Scientist: The target is a Streptomyces alpha-L-arabinofuranosidase B arabinose-binding domain-containing protein.

Target sequence: MPSPAASPTKGASDPKPAVVQRSVQSANYPDRYWHLSNGYVRLDAIGSGPEQREDSTFTLVKGLANSSCYSFLTSDGTYLRHRSFVLVKQRNDGSSLFQQDATFCARASYSGTVMLESVNYPGYFLRHERFQLKLERYEYSGQYRADSTFRLVEGLA

Starting binder: SPFETDEEESEFFEKLLSQILDHEAPGMEEAQKKIREEFKKFMEELRKAKSEEEKRKVLEEFLKKVEKLNPEVFEKIKENVEVLFELYLEFNK

Computed backbone of the complex, before any changes:
């Protein structure tokens, strides 16, 4: 019987960068997270089921249209993008428009939280309304800030 | 449905339509006003429709009205209105 092959030894001491997997927690509804549901992004409480945990966990990557911003990669290889001012998932079609629609720039809000501004709709931020994630023009109000403030936390998956 | 009243549902979708019109048809205020008025009626007709097939007919009639009101705005917003319609269906399953 052949022996198991020995693992190759690496000479470098530095670890490989970790994949950045995050869930997105609402600051004003802290029991709720961004959750893919039928192609839309809802704001839902997430239980122990593996499917809903996977559907609330995203890989943060360099923004497709701006490397100083972020894009949200889903487990099935799609990206979150705004479309008709709602947040949906779609496969990257390689177009400049798609890549811009899928790129969001973090702006500091309260300590440890962010607002997420669209790269191609300046002054528009992701917010929830009736537990649907949408893109909406900035409004100077406590309610808008509360609904558009999120915390990037360890992925629930 | 995430809405407590018909009015809340209509207001949610009307705000989305307003953002679409502001972005796709800037400066076309007369057409926008007429389209917003027709959209309110569209939402009421959607709530009356009993089946997805009937709701799709209501959508087609609304899109015909938009095209008649202003063909340029129609071409710019047709796809967005279809996305809003599909979201409406999702909320009312």

Colleague: All structures and binding changes here are computed predictions, not measurements.

Scientist: What does L84F/E90Q do in the binder's helix 4?

Colleague: It is predicted to diminish binding. F84 rests against target S84, which leucine only grazed, while Q90 keeps glutamate's hydrogen bond to target N38 and its contact with Y40. These contacts don't explain the decline.

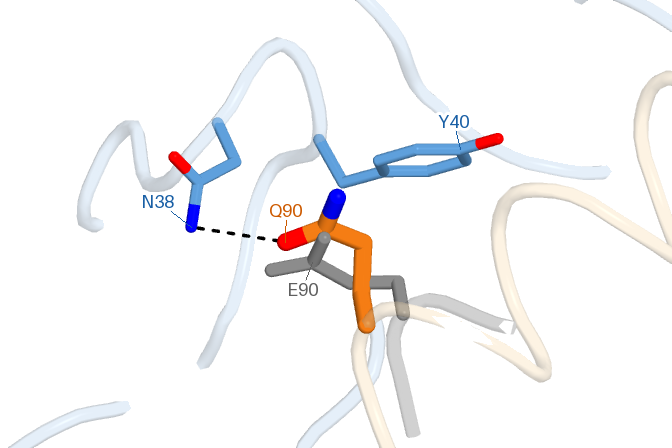
E90Q beside target N38 and Y40, with the old side chain gray, the new one orange and target residues blue. The close-ups each come from a single predicted structure, whose polar contacts are dashed; only those that persist from model to model count as bonds in the text.

Scientist: And F3L/N80T?

Colleague: Predicted affinity is far lower. In the binder's opening loop, F3 lay against target R130, whereas L3 finds no lasting partner. In helix 4, T80 still hydrogen-bonds to target S84, now through backbone. Losing an aromatic face against arginine may be the larger cost.

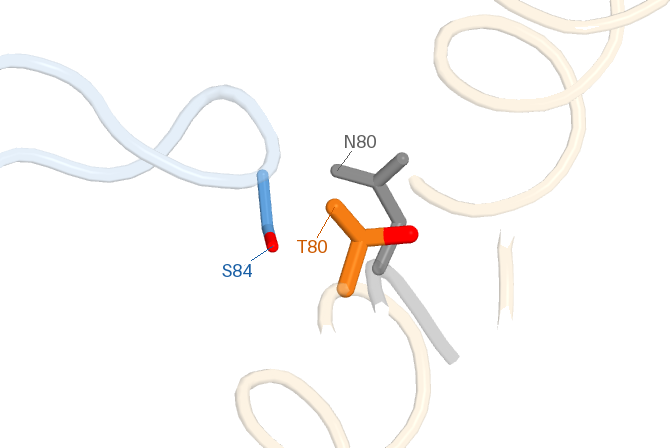
N80T beside target S84.

Scientist: How does P2V/L87N fare?

Colleague: The predicted effect is negative. Binder position 2 moves from target R130 to Q132. N87, in helix 4, still touches and hydrogen-bonds to target Y40, but offers that ring less nonpolar surface than leucine. Binder H23 also loses its hydrogen bond to target Y121.

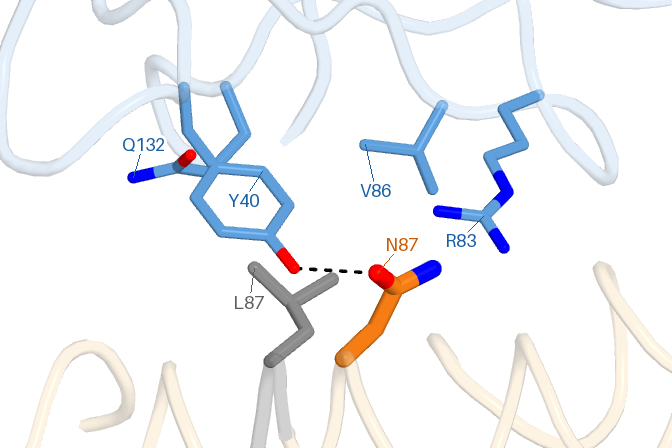
L87N with target Y40, R83, V86 and Q132.

Scientist: What about F12K/H23A in helix 1?

Colleague: This variant is predicted to destabilize the complex severely. F12 lay against target E129, R130 and Q132, and H23 against target F85 and Y121. No reliable pose emerges, so I can only infer that removing both rings takes away too much support.

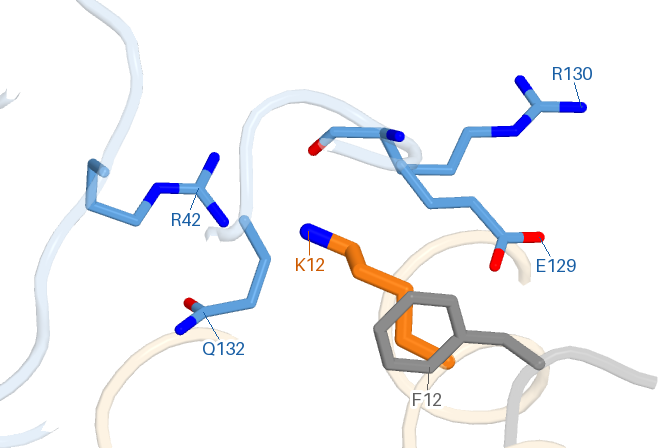
F12K overlaid on the reference pose, with target R42, E129, R130 and Q132.

Scientist: And Q19L/I20L, in the same helix?

Colleague: Predicted affinity falls sharply, and the binder's placement is again uncertain. Both original residues touched target F85, and Q19 hydrogen-bonded to the target backbone at L135 and R137. Leucine's side chain cannot make those bonds, which may contribute.

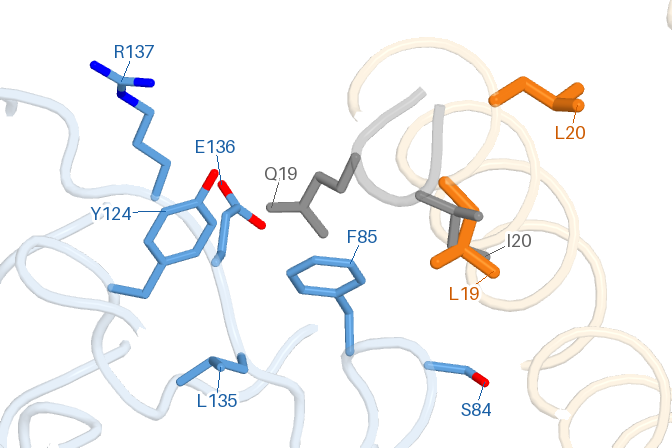
Q19L/I20L overlaid on the reference pose, with target S84, F85, Y124, L135, E136 and R137.

Scientist: What happens with N80D/F91M?

Colleague: It is predicted to boost binding and becomes the reference. D80 keeps the hydrogen bond to target S84, and its charge may suit the neighboring target R83. At the end of helix 4, F91 pressed on target R42 and Q132, which M91 only brushes. Binder V83 and E90 gain hydrogen bonds to target Y40 and S37, so the helix may sit better. Neither substitution can be credited alone.

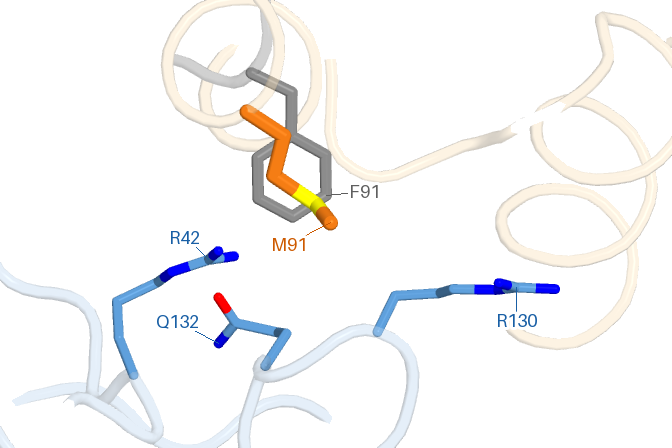
F91M with target R42, R130 and Q132.

Scientist: How about F12I/L87E?

Colleague: The predicted effect is strongly negative, with no dependable pose. Isoleucine removes the ring beside target E129, R130 and Q132. Glutamate puts a charge where leucine covered target Y40 and Q132, and burying it could be costly.

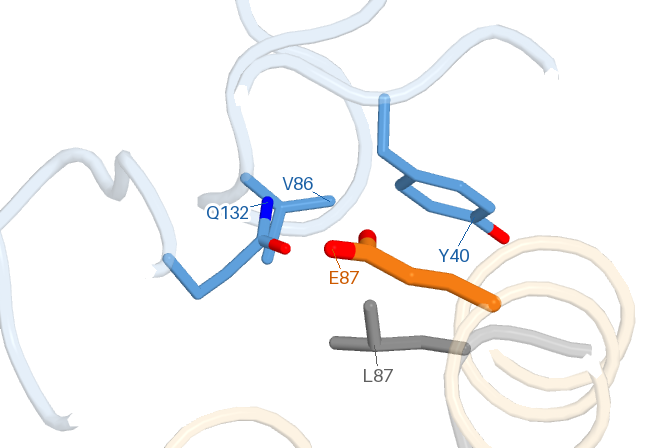
L87E overlaid on the reference pose, with target Y40, V86 and Q132.

Scientist: And L16I/V83F?

Colleague: This pair is predicted to stabilize the complex, so it joins N80D/F91M in the reference. In helix 1, I16 keeps leucine's contacts with target F85 and V86 and adds K134. In helix 4, F83 gives up a backbone hydrogen bond to target Y40 but reaches beyond R83 and S84 to V88. Fuller coverage of this nonpolar patch plausibly helps. Binder E11 also gains a salt bridge to target R130.

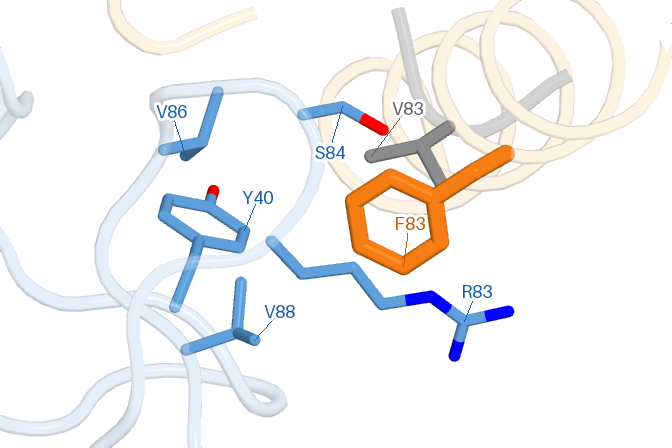
V83F with target Y40, R83, S84, V86 and V88.

Scientist: What does Q19Y/F83L do?

Colleague: Predicted affinity is lower. Y19 spreads across target F85, Y124, E136 and R137, but loses glutamine's hydrogen bonds to target K134 and the L135 backbone. L83 regains the backbone bond to target Y40 yet no longer reaches V88. The added contacts apparently don't make up for the losses.

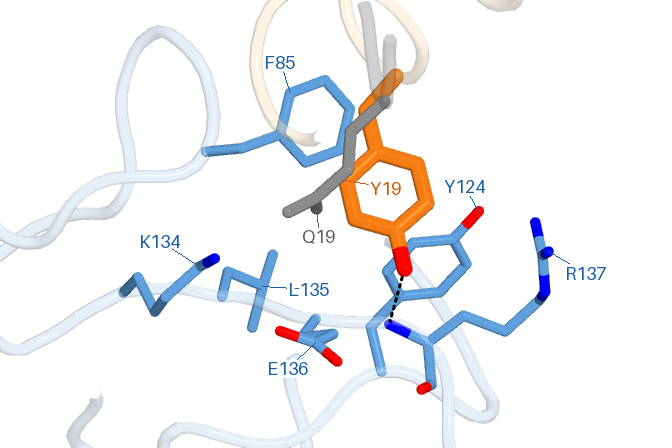
Q19Y with target F85, Y124, K134, L135, E136 and R137.

Scientist: And E8Q/L87F?

Colleague: The predicted effect is essentially neutral, so the reference stays. In helix 1, Q8 replaces a salt bridge to target R130 with a hydrogen bond. F87 keeps leucine's contacts with target Y40 and V86 and adds Q132. Both may be tolerated, or their effects may cancel.

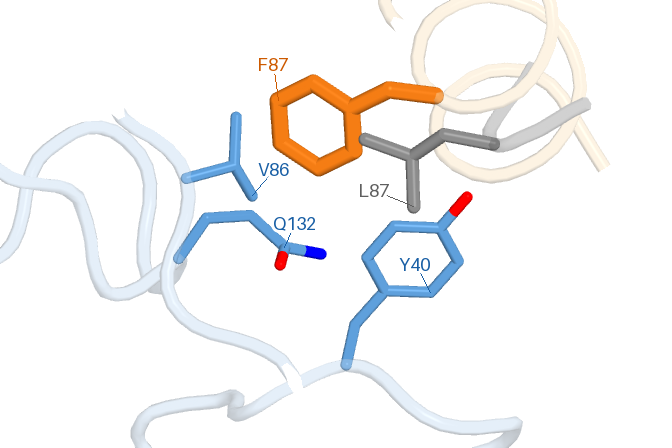
L87F with target Y40, V86 and Q132.

Scientist: What comes of P2R/I20K?

Colleague: It is predicted to destabilize the complex. Binder P2 rested on target R42, and arginine there brings two positive charges together. K20 still touches target F85, but carries a charge toward its nonpolar ring. Either mismatch could matter.

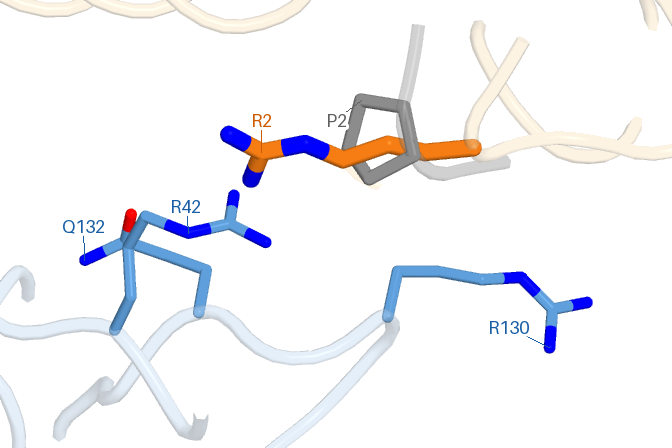
P2R with target R42, R130 and Q132, the old binder overlaid on the new pose.

Scientist: And P2E/M91W?

Colleague: Predicted affinity is lower here too. E2 forms a salt bridge with target R42, and W91 trades methionine's contact with target Y40 for R42, R130 and Q132. Those look attractive, but binder I16 loses target F85, Q19 loses its bond to target K134, and E11 its bridge to target R130. The bulky ring may be shifting the binder.

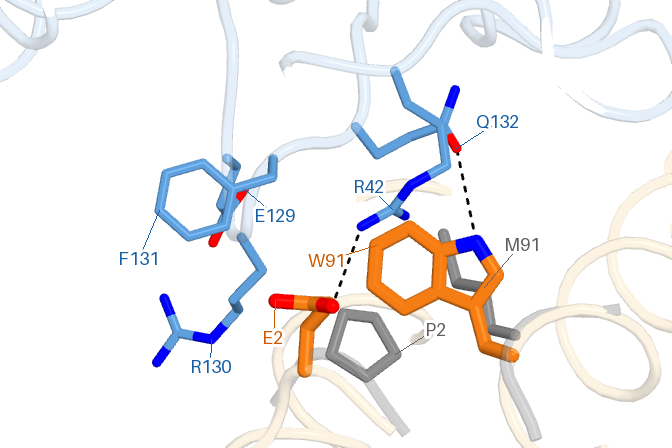
P2E/M91W with target R42, E129, R130, F131 and Q132, the old binder overlaid on the new pose.

Scientist: How does F12L/L87A compare?

Colleague: This variant is predicted to diminish binding. L12 keeps target Q132 and adds E129. A87 touches target Y40 and gains a backbone hydrogen bond there, but falls short of V86. Binder I16 also slips off target F85 and K134, suggesting looser nonpolar packing.

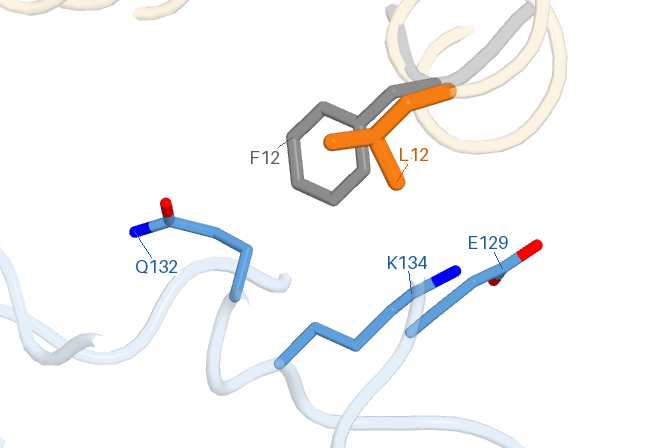
F12L with target E129, Q132 and K134.

Scientist: What about F3H/I20V?

Colleague: A large drop in affinity is predicted. H3 makes no persistent contact where phenylalanine covered target R130 and Q132, while V20 still touches target F85. Binder E90 also leaves target N38 and Y40. Together with the F3L variant, this suggests F3 anchors the loop, though neither isolates it.

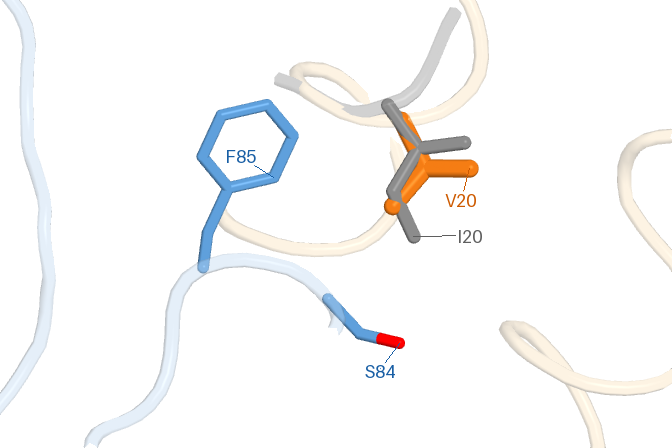
I20V with target S84 and F85.

Scientist: And E8I/F83W?

Colleague: It is predicted to destabilize the complex greatly. I8 loses the salt bridge and scarcely reaches target R130, which binder F3 also leaves. W83 keeps phenylalanine's partners and adds target V86, but binder D80 no longer packs against target S84. A weaker hold on R130, crowding by tryptophan, or both could be responsible.

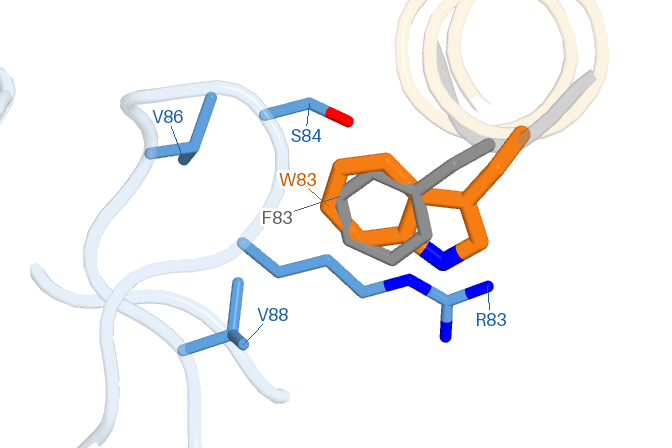
F83W with target R83, S84, V86 and V88.

Scientist: Which design is best overall?

Colleague: The reference carrying L16I/N80D/V83F/F91M. Its predicted affinity is far higher than the starting binder's, and its interface is modelled with confidence.

Final binder: SPFETDEEESEFFEKILSQILDHEAPGMEEAQKKIREEFKKFMEELRKAKSEEEKRKVLEEFLKKVEKLNPEVFEKIKEDVEFLFELYLEMNK

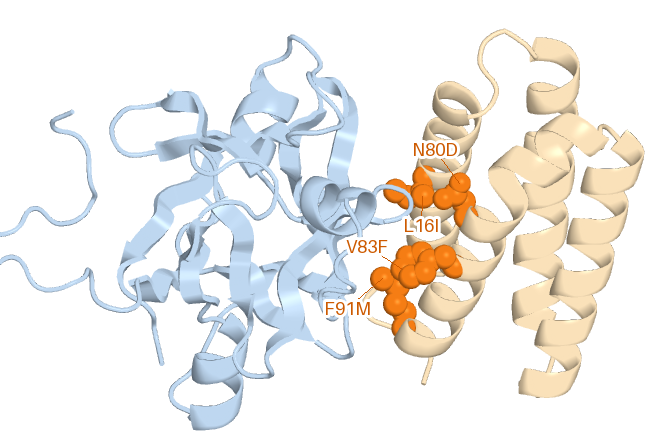
The final complex, with the target pale blue, the binder pale orange and side chains that differ from the start as orange spheres.

Scientist: So what does this target want from a binder?

Colleague: Substitutions came in pairs, so individual preferences are inferred. The predictions favor nonpolar coverage of target F85, V86, V88 and Y40, supplied by binder I16, I20, F83, L87 and the flexible M91. Phenylalanine also appears acceptable at binder position 87. They favor rings at binder F3 and F12 against the target's R130 and Q132 region, and at H23 against target F85 and Y121, with P2 resting on target R42.

Polar side chains need matching partners: binder Q19 for target K134 and the L135 backbone, D80 for target S84, and E8 and E11 for target R130, although glutamine may serve at position 8.

The predictions argue against replacing those rings, removing binder Q19's hydrogen bonds, or placing positive charge near target R42 or F85. At binder position 87 they disfavor small, polar or charged side chains, and at 83 and 91 tryptophan, whose extra contacts came with losses elsewhere.